# Fitting an antibody to a helix and a strand edge

How can one binder satisfy greasy side chains, backbone hydrogen-bonding groups and scattered charges on the same surface? Burying hydrocarbon is generally favorable, but a polar group that gives up its water needs a partner in return. Our target, annotated as histone acetyltransferase HPA2 and related acetyltransferase, poses this problem where a helical face meets the edge of a strand.

Target sequence: MSTYYFVAASERFLTHTDRLEEVFQERLYNYSRAGKPIDFWLVKNPKFLQLDTFQLMISAIPSPTASIISTDEKFIEFLKLRLEFVVKGTFESKNSNSHAILTSIE

Starting antibody Fv: VH: EVKLEESGAELVRPGASVTLSCAASGYDFAYYYMHWVKQPPVGGLEWIGTLKPKNGKTAYNQNFKGRATLTADKSSSTAYMELRSLTSEDSAVYYCTRGLSITEILYVNPSADYWGQGTSVTVSS VL: DIQMTQSPSSLSASLGGKVTITCQSSQDVAGLVGWYQHKPGKGPRLLIHYLRRSHPDIPSRFSGSGSGRDYSFSISNLEPEDTATYYCLQSFGSRATFGAGTKLELK

Predicted starting complex, target first:
């Protein structure tokens, strides 16, 4: 069982924010230098947000939604502080495979 | 559906200029870089440059700086490339492509990479 | 601009075999390398991006690896439709550079 941290907003916001490209590019650069595997992802229309526990949180988010998720809590906290129009949360998953995680919360 | 439709083949004389167009549909044109790529008849693909229509930000391959100009018309969702001072070495197929954004790299199920069909330019006397 | 040195320039291989193509960048590009397949009369097709298949529909016999300045692309279980020219591409910021390409022919 693994804990995932996330921010969520409309897909348009998360894919159209130039500042995010700078953040991701620098973070990927540092990961490559450190030999660290990717542990953050952008997910369109994430199924885990359909859980009852998130319905109030996402009620004000324009559809379609998207989320940036990570196992790194500090990174997600940084994103929450840097991005003015996102919501933050956590979820648990049985899968530790990064590719399968993002659509498996069904 | 994302679609990039490029202008038709060009036959031009040495020393002339040509302007190629790439009409985009199916996505928010202003917010994505549009790249241009040369495919010569002999040799490999060569990146020419890119432009982001929203803010006009450009970057050019040094081999094309001063000869290529990238522009866009947001109202028609059309990107343009002007090549000046053409020589026979500019005879090639030219592609427009919506470049991969850094956020697409991190997608679990990324969108397909999108390319125009290519525009043939022939420079002959 | 960043330079991408791709080798070999051409390959000939047998069906069912495996080939490996390499690219070396002039500076550390942090894994921001793509691998394209290009067939005559068609636009280039992205196969590998950031060491991973670009889309789930890309066959698993295509793979990428590398770090720093040194990157490799492999095709296993070669099939006839794999006859094409293959390019590495680095993309860093808004800028991009292609390798010179590798022409793959199957016997």
């Amino acid at each position: 069982m693994s804990t995932y941290y996330f921010v969520a907003a409309s897909e348009r916001f998360l894919t159209h924010t130039d500042r995010l490209e700078e953040v991701f590019q620098e973070r990927l650069y540092n990961y490559s230098r450190a030999g660290k595997p990717i542990d953050f992802w952008l997910v369109k229309n994430p199924k885990f947000l359909q859980l009852d526990t998130f319905q109030l949180m996402i009620s004000a988010i324009p559809s379609p939604t998207a989320s940036i998720i990570s196992t790194d809590e500090k990174f997600i906290e940084f994103l929450k502080l840097r991005l003015e129009f996102v919501v933050k949360g956590t979820f648990e998953s049985k899968n530790s495979n990064s590719h399968a995680i993002l659509t498996s919360i069904e | 559906e994302v679609k990039l439709e490029e202008s038709g083949a060009e036959l031009v004389r040495p020393g002339a200029s040509v302007t190629l167009s790439c009409a985009a549909s199916g996505y928010d044109f202003a917010y994505y870089y549009m790249h241009w790529v040369k495919q010569p008849p002999v040799g490999g693909l060569e990146w020419i440059g890119t432009l982001k229509p929203k803010n006009g930000k450009t970057a050019y391959n040094q081999n094309f700086k001063g000869r290529a100009t990238l522009t866009a018309d947001k109202s028609s969702s059309t990107a343009y490339m002007e090549l000046r001072s053409l020589t026979s070495e500019d005879s090639a197929v030219y592609y427009c492509t919506r470049g991969l954004s850094i956020t697409e790299i991190l997608y679990v199920n990324p969108s397909a990479d999108y390319w125009g069909q290519g525009t043939s330019v022939t420079v002959s006397s | 601009d960043i330079q991408m040195t791709q080798s070999p320039s051409s390959l000939s291989a047998s069906l069912g075999g495996k080939v490996t193509i390499t690219c070396q960048s002039s500076q550390d590009v942090a894994g921001l390398v793509g691998w394209y397949q290009h067939k005559p009369g068609k636009g280039p097709r992205l196969l590998i991006h950031y060491l991973r298949r670009s889309h789930p529909d890309i066959p698993s016999r295509f793979s990428g690896s590398g770090s720093g300045r040194d990157y490799s692309f492999s095709i296993s279980n070669l099939e006839p439709e794999d006859t094409a020219t293959y390019y590495c591409l680095q993309s860093f910021g808004s800028r991009a550079t292609f390798g010179a390409g590798t022409k793959l022919e199957l016997k």

All structures and outcomes described here are model predictions, not experimental measurements. Numbering is sequential along each chain rather than following an antibody scheme. Binder residues are marked heavy or light; all others belong to the target.

At the start, CDR-H3 lies across target F24, F40 and L42, the light chain meets L28, Y29 and I38, and heavy D28 and heavy K52 pair with target R12 and D18. Each candidate is made from, and compared with, the best design so far, called the parent sequence.

## CDR-H3 and its flanking loops

Candidate 1 combines heavy T103L and heavy L106F. The threonine touches target F24 and L42, while the leucine rests against F24 and F40 and shares a backbone hydrogen bond with L42. The predicted call is enhanced binding, and both edits enter the parent sequence.

Heavy L103 now lies against target T15, L20, E21 and F24. Heavy F106 keeps the leucine's contacts and adds L28 and I38, and light L32 also reaches target L28. Larger nonpolar side chains probably fill this surface more completely, though neither edit can be credited alone.

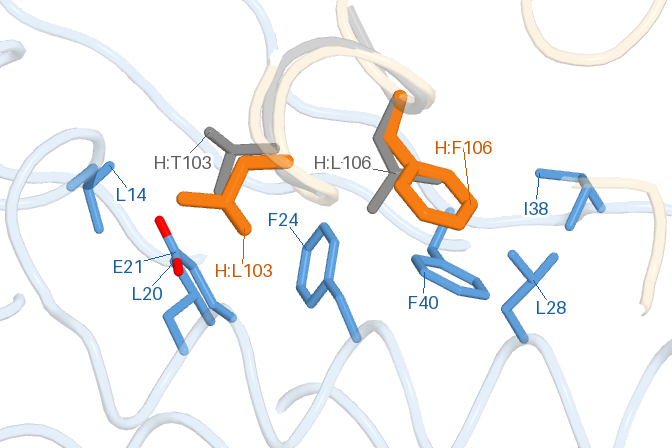
Heavy T103L and heavy L106F are shown with old side chains in gray, new ones in orange, and target residues, including L20, F24, L28 and F40, in blue. The close-ups each come from a single predicted structure, whose polar contacts are dashed; only those that persist from model to model count as bonds in the text.

Candidate 2 pairs heavy K52G with light Y50K. The lysine forms salt bridges with target D18 and E21, and the tyrosine covers L28 and I38. The prediction classes this mutant as strongly affinity-reducing, so the parent sequence stays.

No reliable bound arrangement emerges. Removing a charge partner and placing a new charge against hydrocarbon could each be costly.

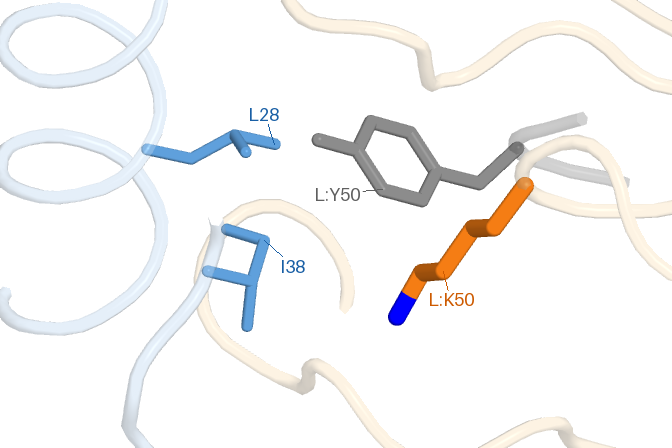
Light Y50K, laid onto the parent's pose, is shown beside target L28 and I38.

Candidate 3 carries heavy K54R, heavy F106A and heavy Y107F. The lysine pairs with target D18, the phenylalanine sits among F24, L28, I38 and F40, and the tyrosine touches T15, L42 and K44. The computed binding call is a loss, and the edits are dropped.

Heavy R54 and heavy F107 keep their predecessors' partners, but heavy A106 retains only target F24 and the backbone bond. The binder shifts, bringing heavy N109 to target K44 and taking light Y50 off L28. The missing ring is the likeliest cause, although it is not tested alone.

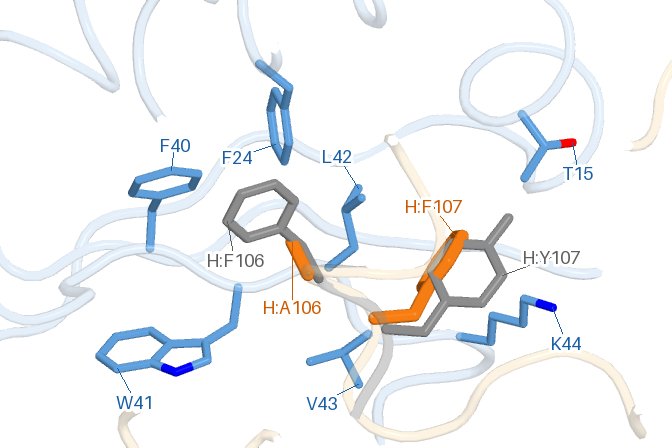
Heavy F106A and heavy Y107F appear with target T15, F24, F40, L42 and K44.

## CDR-L3 and the helical face

Candidate 4 makes one edit, light F92Y, to a ring that leans on target Y29. It is predicted to enhance binding and is carried forward.

The new ring has the same partner, so the contacts do not explain the gain. Perhaps a hydroxyl suits a partly wet edge of the interface.

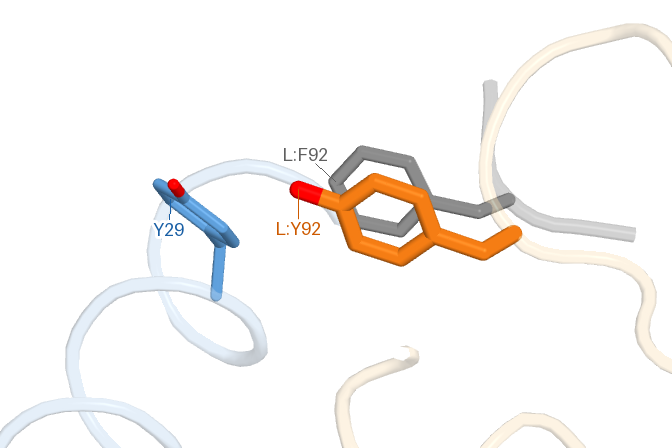
Light F92Y is shown next to target Y29.

Candidate 5 introduces light G93R where the glycine has no lasting contact with the target. Its computed classification is roughly affinity-neutral, and the parent sequence is unchanged.

The arginine forms a salt bridge with target E26 and meets Y29 through packing and a backbone hydrogen bond, but it also approaches the positive R33. Repulsion, or the cost of dehydrating and ordering a long side chain, may cancel the attraction.

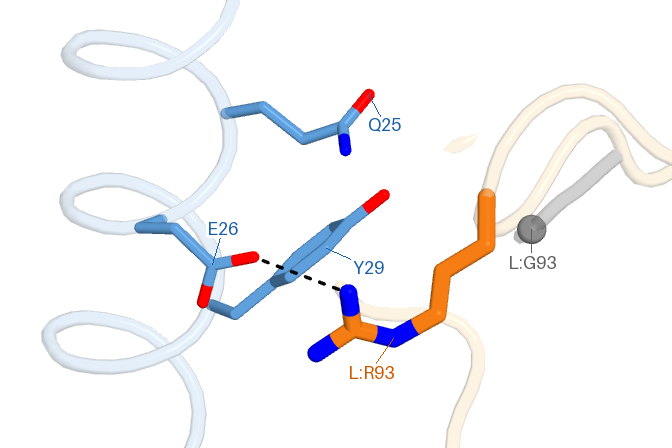
Light G93R is drawn with target Q25, E26 and Y29.

## The strand edge and CDR-H1

Candidate 6 combines heavy A30T, heavy Y107D and light G93R. Of the old residues, only the tyrosine steadily touches the target, at T15, L42 and K44. The modelled binding call is essentially no change, and nothing is kept.

Heavy D107 gives up target T15 but gains a salt bridge with K44. Light R93 pairs with E26, heavy T30 finds no steady partner, and heavy D28 loses target H16. The new ion pairs may merely offset what is lost.

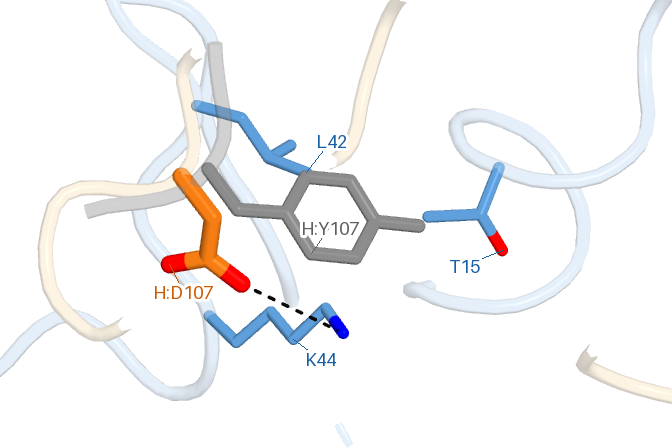
Heavy Y107D is shown with target T15, L42 and K44.

Candidate 7 brings together heavy Y31F, heavy Y107D and light V29T. Heavy Y31 rests on target H16, heavy Y107 on T15, L42 and K44, and the valine has no regular partner. The prediction is enhanced binding, so all three join the parent sequence.

Heavy F31 touches target E21 as well as H16, and heavy D107 again pairs with K44. Light T29 makes no steady contact, but its neighbors gain some: light D28 hydrogen-bonds to target S32, and light A30 reaches L28. Heavy V108 also meets W41. A small adjustment of CDR-L1 may contribute, but the credit belongs to the combination.

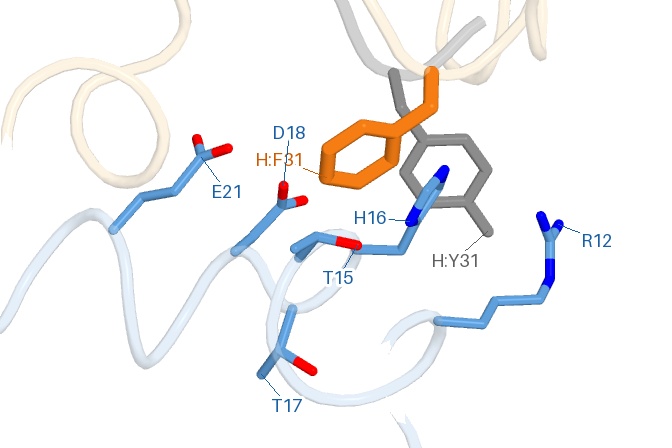
Heavy Y31F appears among target R12, H16, T17 and E21.

## The hydrophobic patch and its borders

Candidate 8 carries heavy F31L, heavy F106D and heavy D107Y. These replace, respectively, the ring on target H16 and E21, the ring in the patch around F24, and the charge partner of K44. The mutant is predicted to be strongly affinity-reducing and is set aside.

The model cannot place it with confidence. Aspartate in the hydrophobic patch is the main suspect, since burying an unpaired charge is expensive, but the other edits may share the blame.

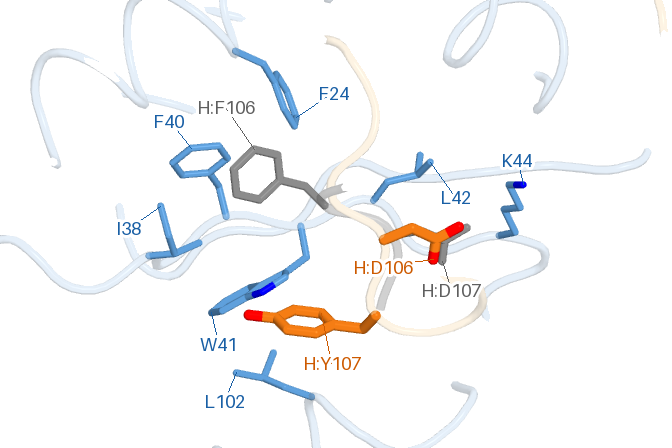
Heavy F106D and heavy D107Y, overlaid on the parent's pose, are shown with target F24, I38, F40, L42 and K44.

Candidate 9 pairs heavy F106Y with light D28E. The phenylalanine contacts target F24, L28, I38 and F40, and the aspartate hydrogen-bonds to S32. The predicted binding call is a large loss, and neither edit survives.

The pose moves, and heavy Y106 loses both target F40 and the backbone bond to L42. Light E28 makes a backbone hydrogen bond with S32 and touches G35. A hydroxyl with no room or partner could displace the ring, although the longer light-chain acid could also matter.

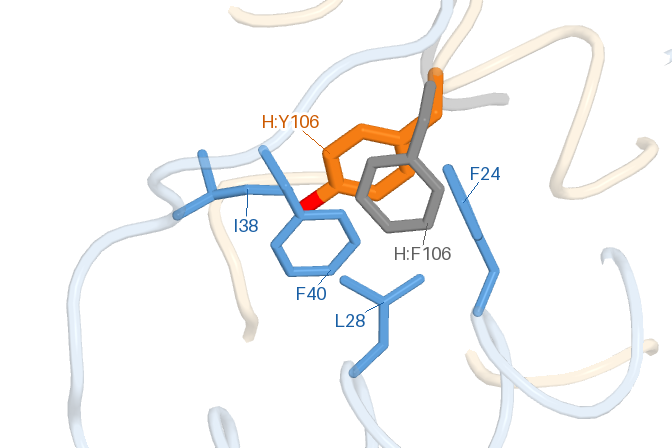
Heavy F106Y is drawn with target F24, L28, I38 and F40.

Candidate 10 combines heavy S101R and heavy V108I. The serine only grazes target E21, while the valine lies against W41 and V43 and bonds backbone to backbone with L42. The computed call is sharply reduced binding, so the parent sequence stands.

Heavy R101 forms a salt bridge with target E21 and a hydrogen bond to the backbone of T15, and heavy I108 adds L102. These contacts do not account for the loss. However, the binder shifts and light A30 leaves target L28, suggesting that the extra bulk disturbs the wider fit.

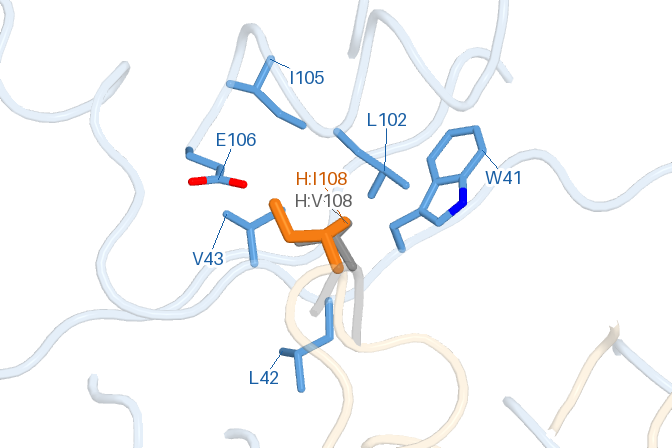
Heavy V108I is shown near target W41, L42, V43 and L102.

Candidate 11 tries light G93R alone on the present parent sequence, whose glycine just brushes target Q25. The modelled classification is about affinity-neutral, and the edit is not adopted.

The salt bridge to target E26 forms again, this time without a close approach to R33. Repulsion alone is therefore an unlikely explanation, and this ion pair may simply be worth little in competition with water.

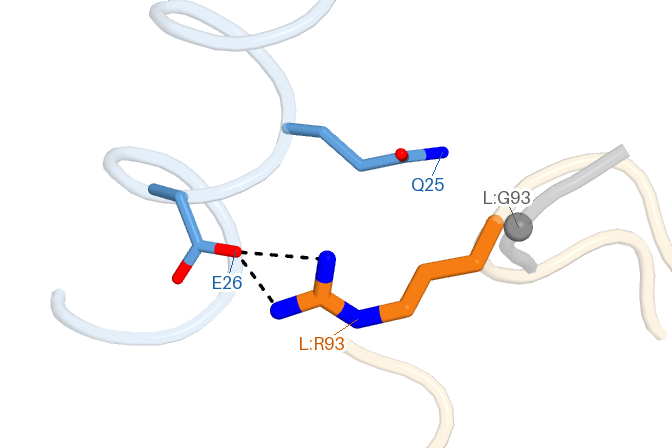
Light G93R appears beside target Q25 and E26.

Candidate 12 joins heavy F106Y to light A30R. The phenylalanine occupies the patch around target F24 and F40, and the alanine sits against L28 and Y29. The expected effect on binding is a large loss, and both edits are discarded.

No dependable pose is found. Both candidates with tyrosine at heavy 106 fare poorly, which casts suspicion on the hydroxyl, though arginine might also crowd the helix.

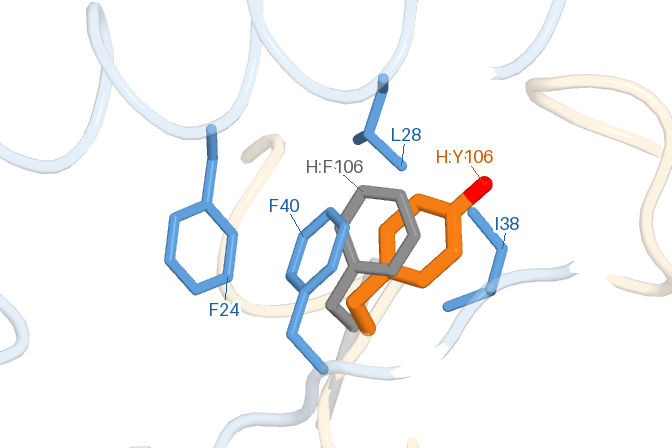
Heavy F106Y is shown with target F24, L28, I38 and F40.

## From rim to center

Candidate 13 carries heavy F31S, heavy D107T and light Y92M. The phenylalanine touches target H16 and E21, the aspartate pairs with K44, and the tyrosine lies on Y29. The prediction classes the mutant as strongly affinity-reducing, and it is dropped.

Heavy S31 keeps only target H16, heavy T107 touches L42 and K44 without a salt bridge, and light M92 leaves Y29 and scarcely reaches Q25. Several weakened contacts probably add up.

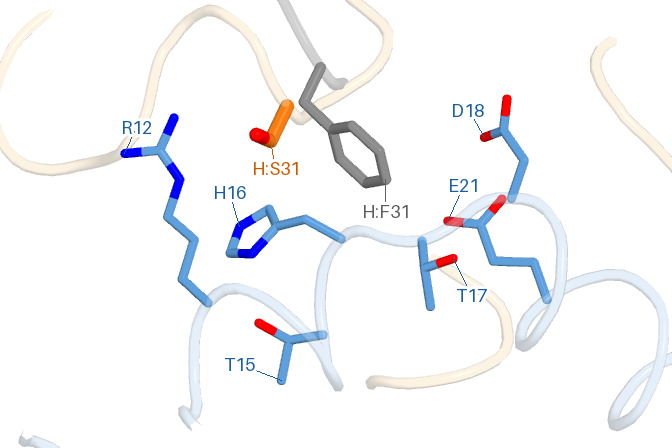
Heavy F31S is drawn among target R12, H16, T17 and E21.

Candidate 14 pairs heavy S101V with light A30G. The serine lightly contacts target E21, and the alanine meets L28 and Y29. The computed binding call is a large loss, leaving the parent sequence in place.

Without a trustworthy pose, the cause is uncertain. Branched valine may strain CDR-H3, while glycine removes a packing methyl group and may loosen CDR-L1.

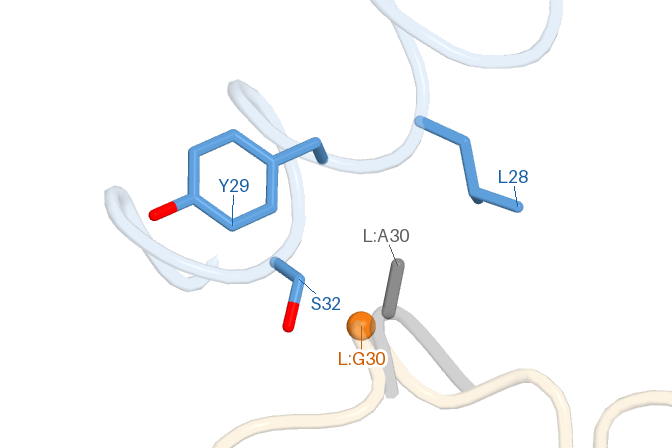
Light A30G, placed on the parent's pose, is shown with target L28, Y29 and S32.

Candidate 15 combines light R52G and light G93R. The old arginine has no steady target partner, and the old glycine skims Q25. The predicted call is enhanced binding, and both edits are kept.

Light R93 pairs with target E26, light R53 settles against W41, and light Y50 releases L28 and I38. Because light G93R alone changes little on this same parent sequence, the gain seems to need light R52G, by itself or in combination. The glycine may let CDR-L2 rearrange.

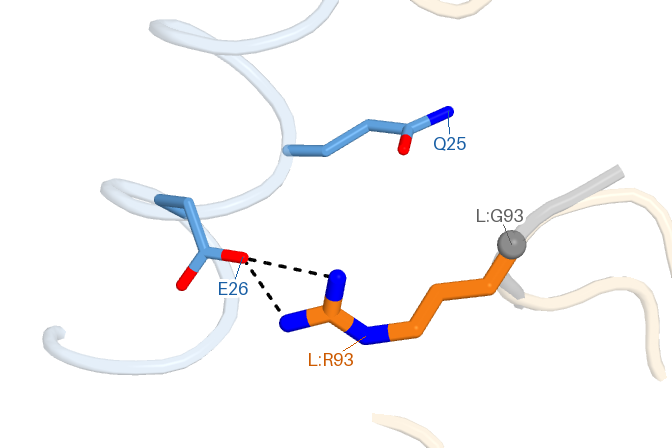
Light G93R is shown with target Q25 and E26.

Candidate 16 makes the single edit heavy F106N, replacing a ring that now touches target F24, L28, I38, F40 and W41. Its predicted classification is strongly affinity-reducing, and the phenylalanine stays.

Asparagine preserves the backbone bond to target L42 and adds a hydrogen bond to the backbone of F40, but loses the ring's packing. Heavy V108 and light R53 also leave W41. With the position isolated, the inference is firmer: a hydrogen bond does not make up for nonpolar burial here.

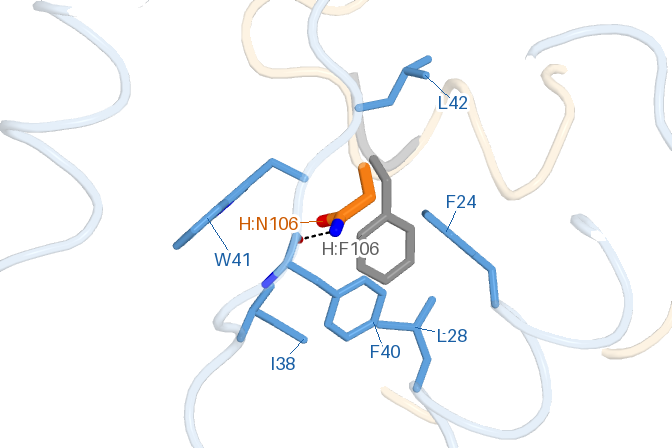
Heavy F106N appears with target F24, L28, I38, F40, W41 and L42.

## The whole interface

The best design is candidate 15, predicted to bind far better than the start and modelled with a confident interface. It carries Y31F, T103L, L106F and Y107D on the heavy chain, and V29T, R52G, F92Y and G93R on the light.

Final sequence: VH: EVKLEESGAELVRPGASVTLSCAASGYDFAFYYMHWVKQPPVGGLEWIGTLKPKNGKTAYNQNFKGRATLTADKSSSTAYMELRSLTSEDSAVYYCTRGLSILEIFDVNPSADYWGQGTSVTVSS VL: DIQMTQSPSSLSASLGGKVTITCQSSQDTAGLVGWYQHKPGKGPRLLIHYLGRSHPDIPSRFSGSGSGRDYSFSISNLEPEDTATYYCLQSYRSRATFGAGTKLELK

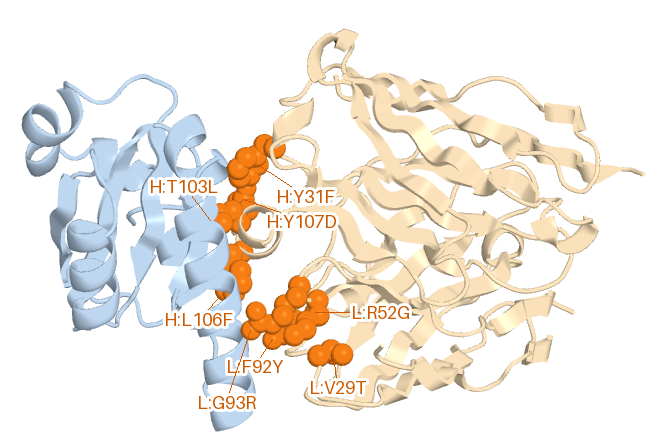
The final complex shows the target in pale blue and the binder in pale orange, with side chains that differ from the start as orange spheres.

The predictions favor a nonpolar center built from CDR-H3. Phenylalanine at heavy 106 fills the patch formed by target F24, L28, I38 and F40, with heavy I102 and heavy L103 on the adjoining helix. The backbones of heavy F106 and heavy V108 bond to the strand at L42.

Around that center, they favor phenylalanine at heavy 31 against target H16 and tyrosine at light 92 against Y29. Complementary charges complete the rim: heavy D28 faces R12, heavy K52 and heavy K54 face D18, and heavy D107 faces K44. Light R93 pairs with E26 but offers little alone.

Above all, avoid small or polar residues at heavy 106, probably including tyrosine. Combined edits also argue, less decisively, against enlarging heavy S101, replacing light A30, or stripping the rim of its rings and charge partners.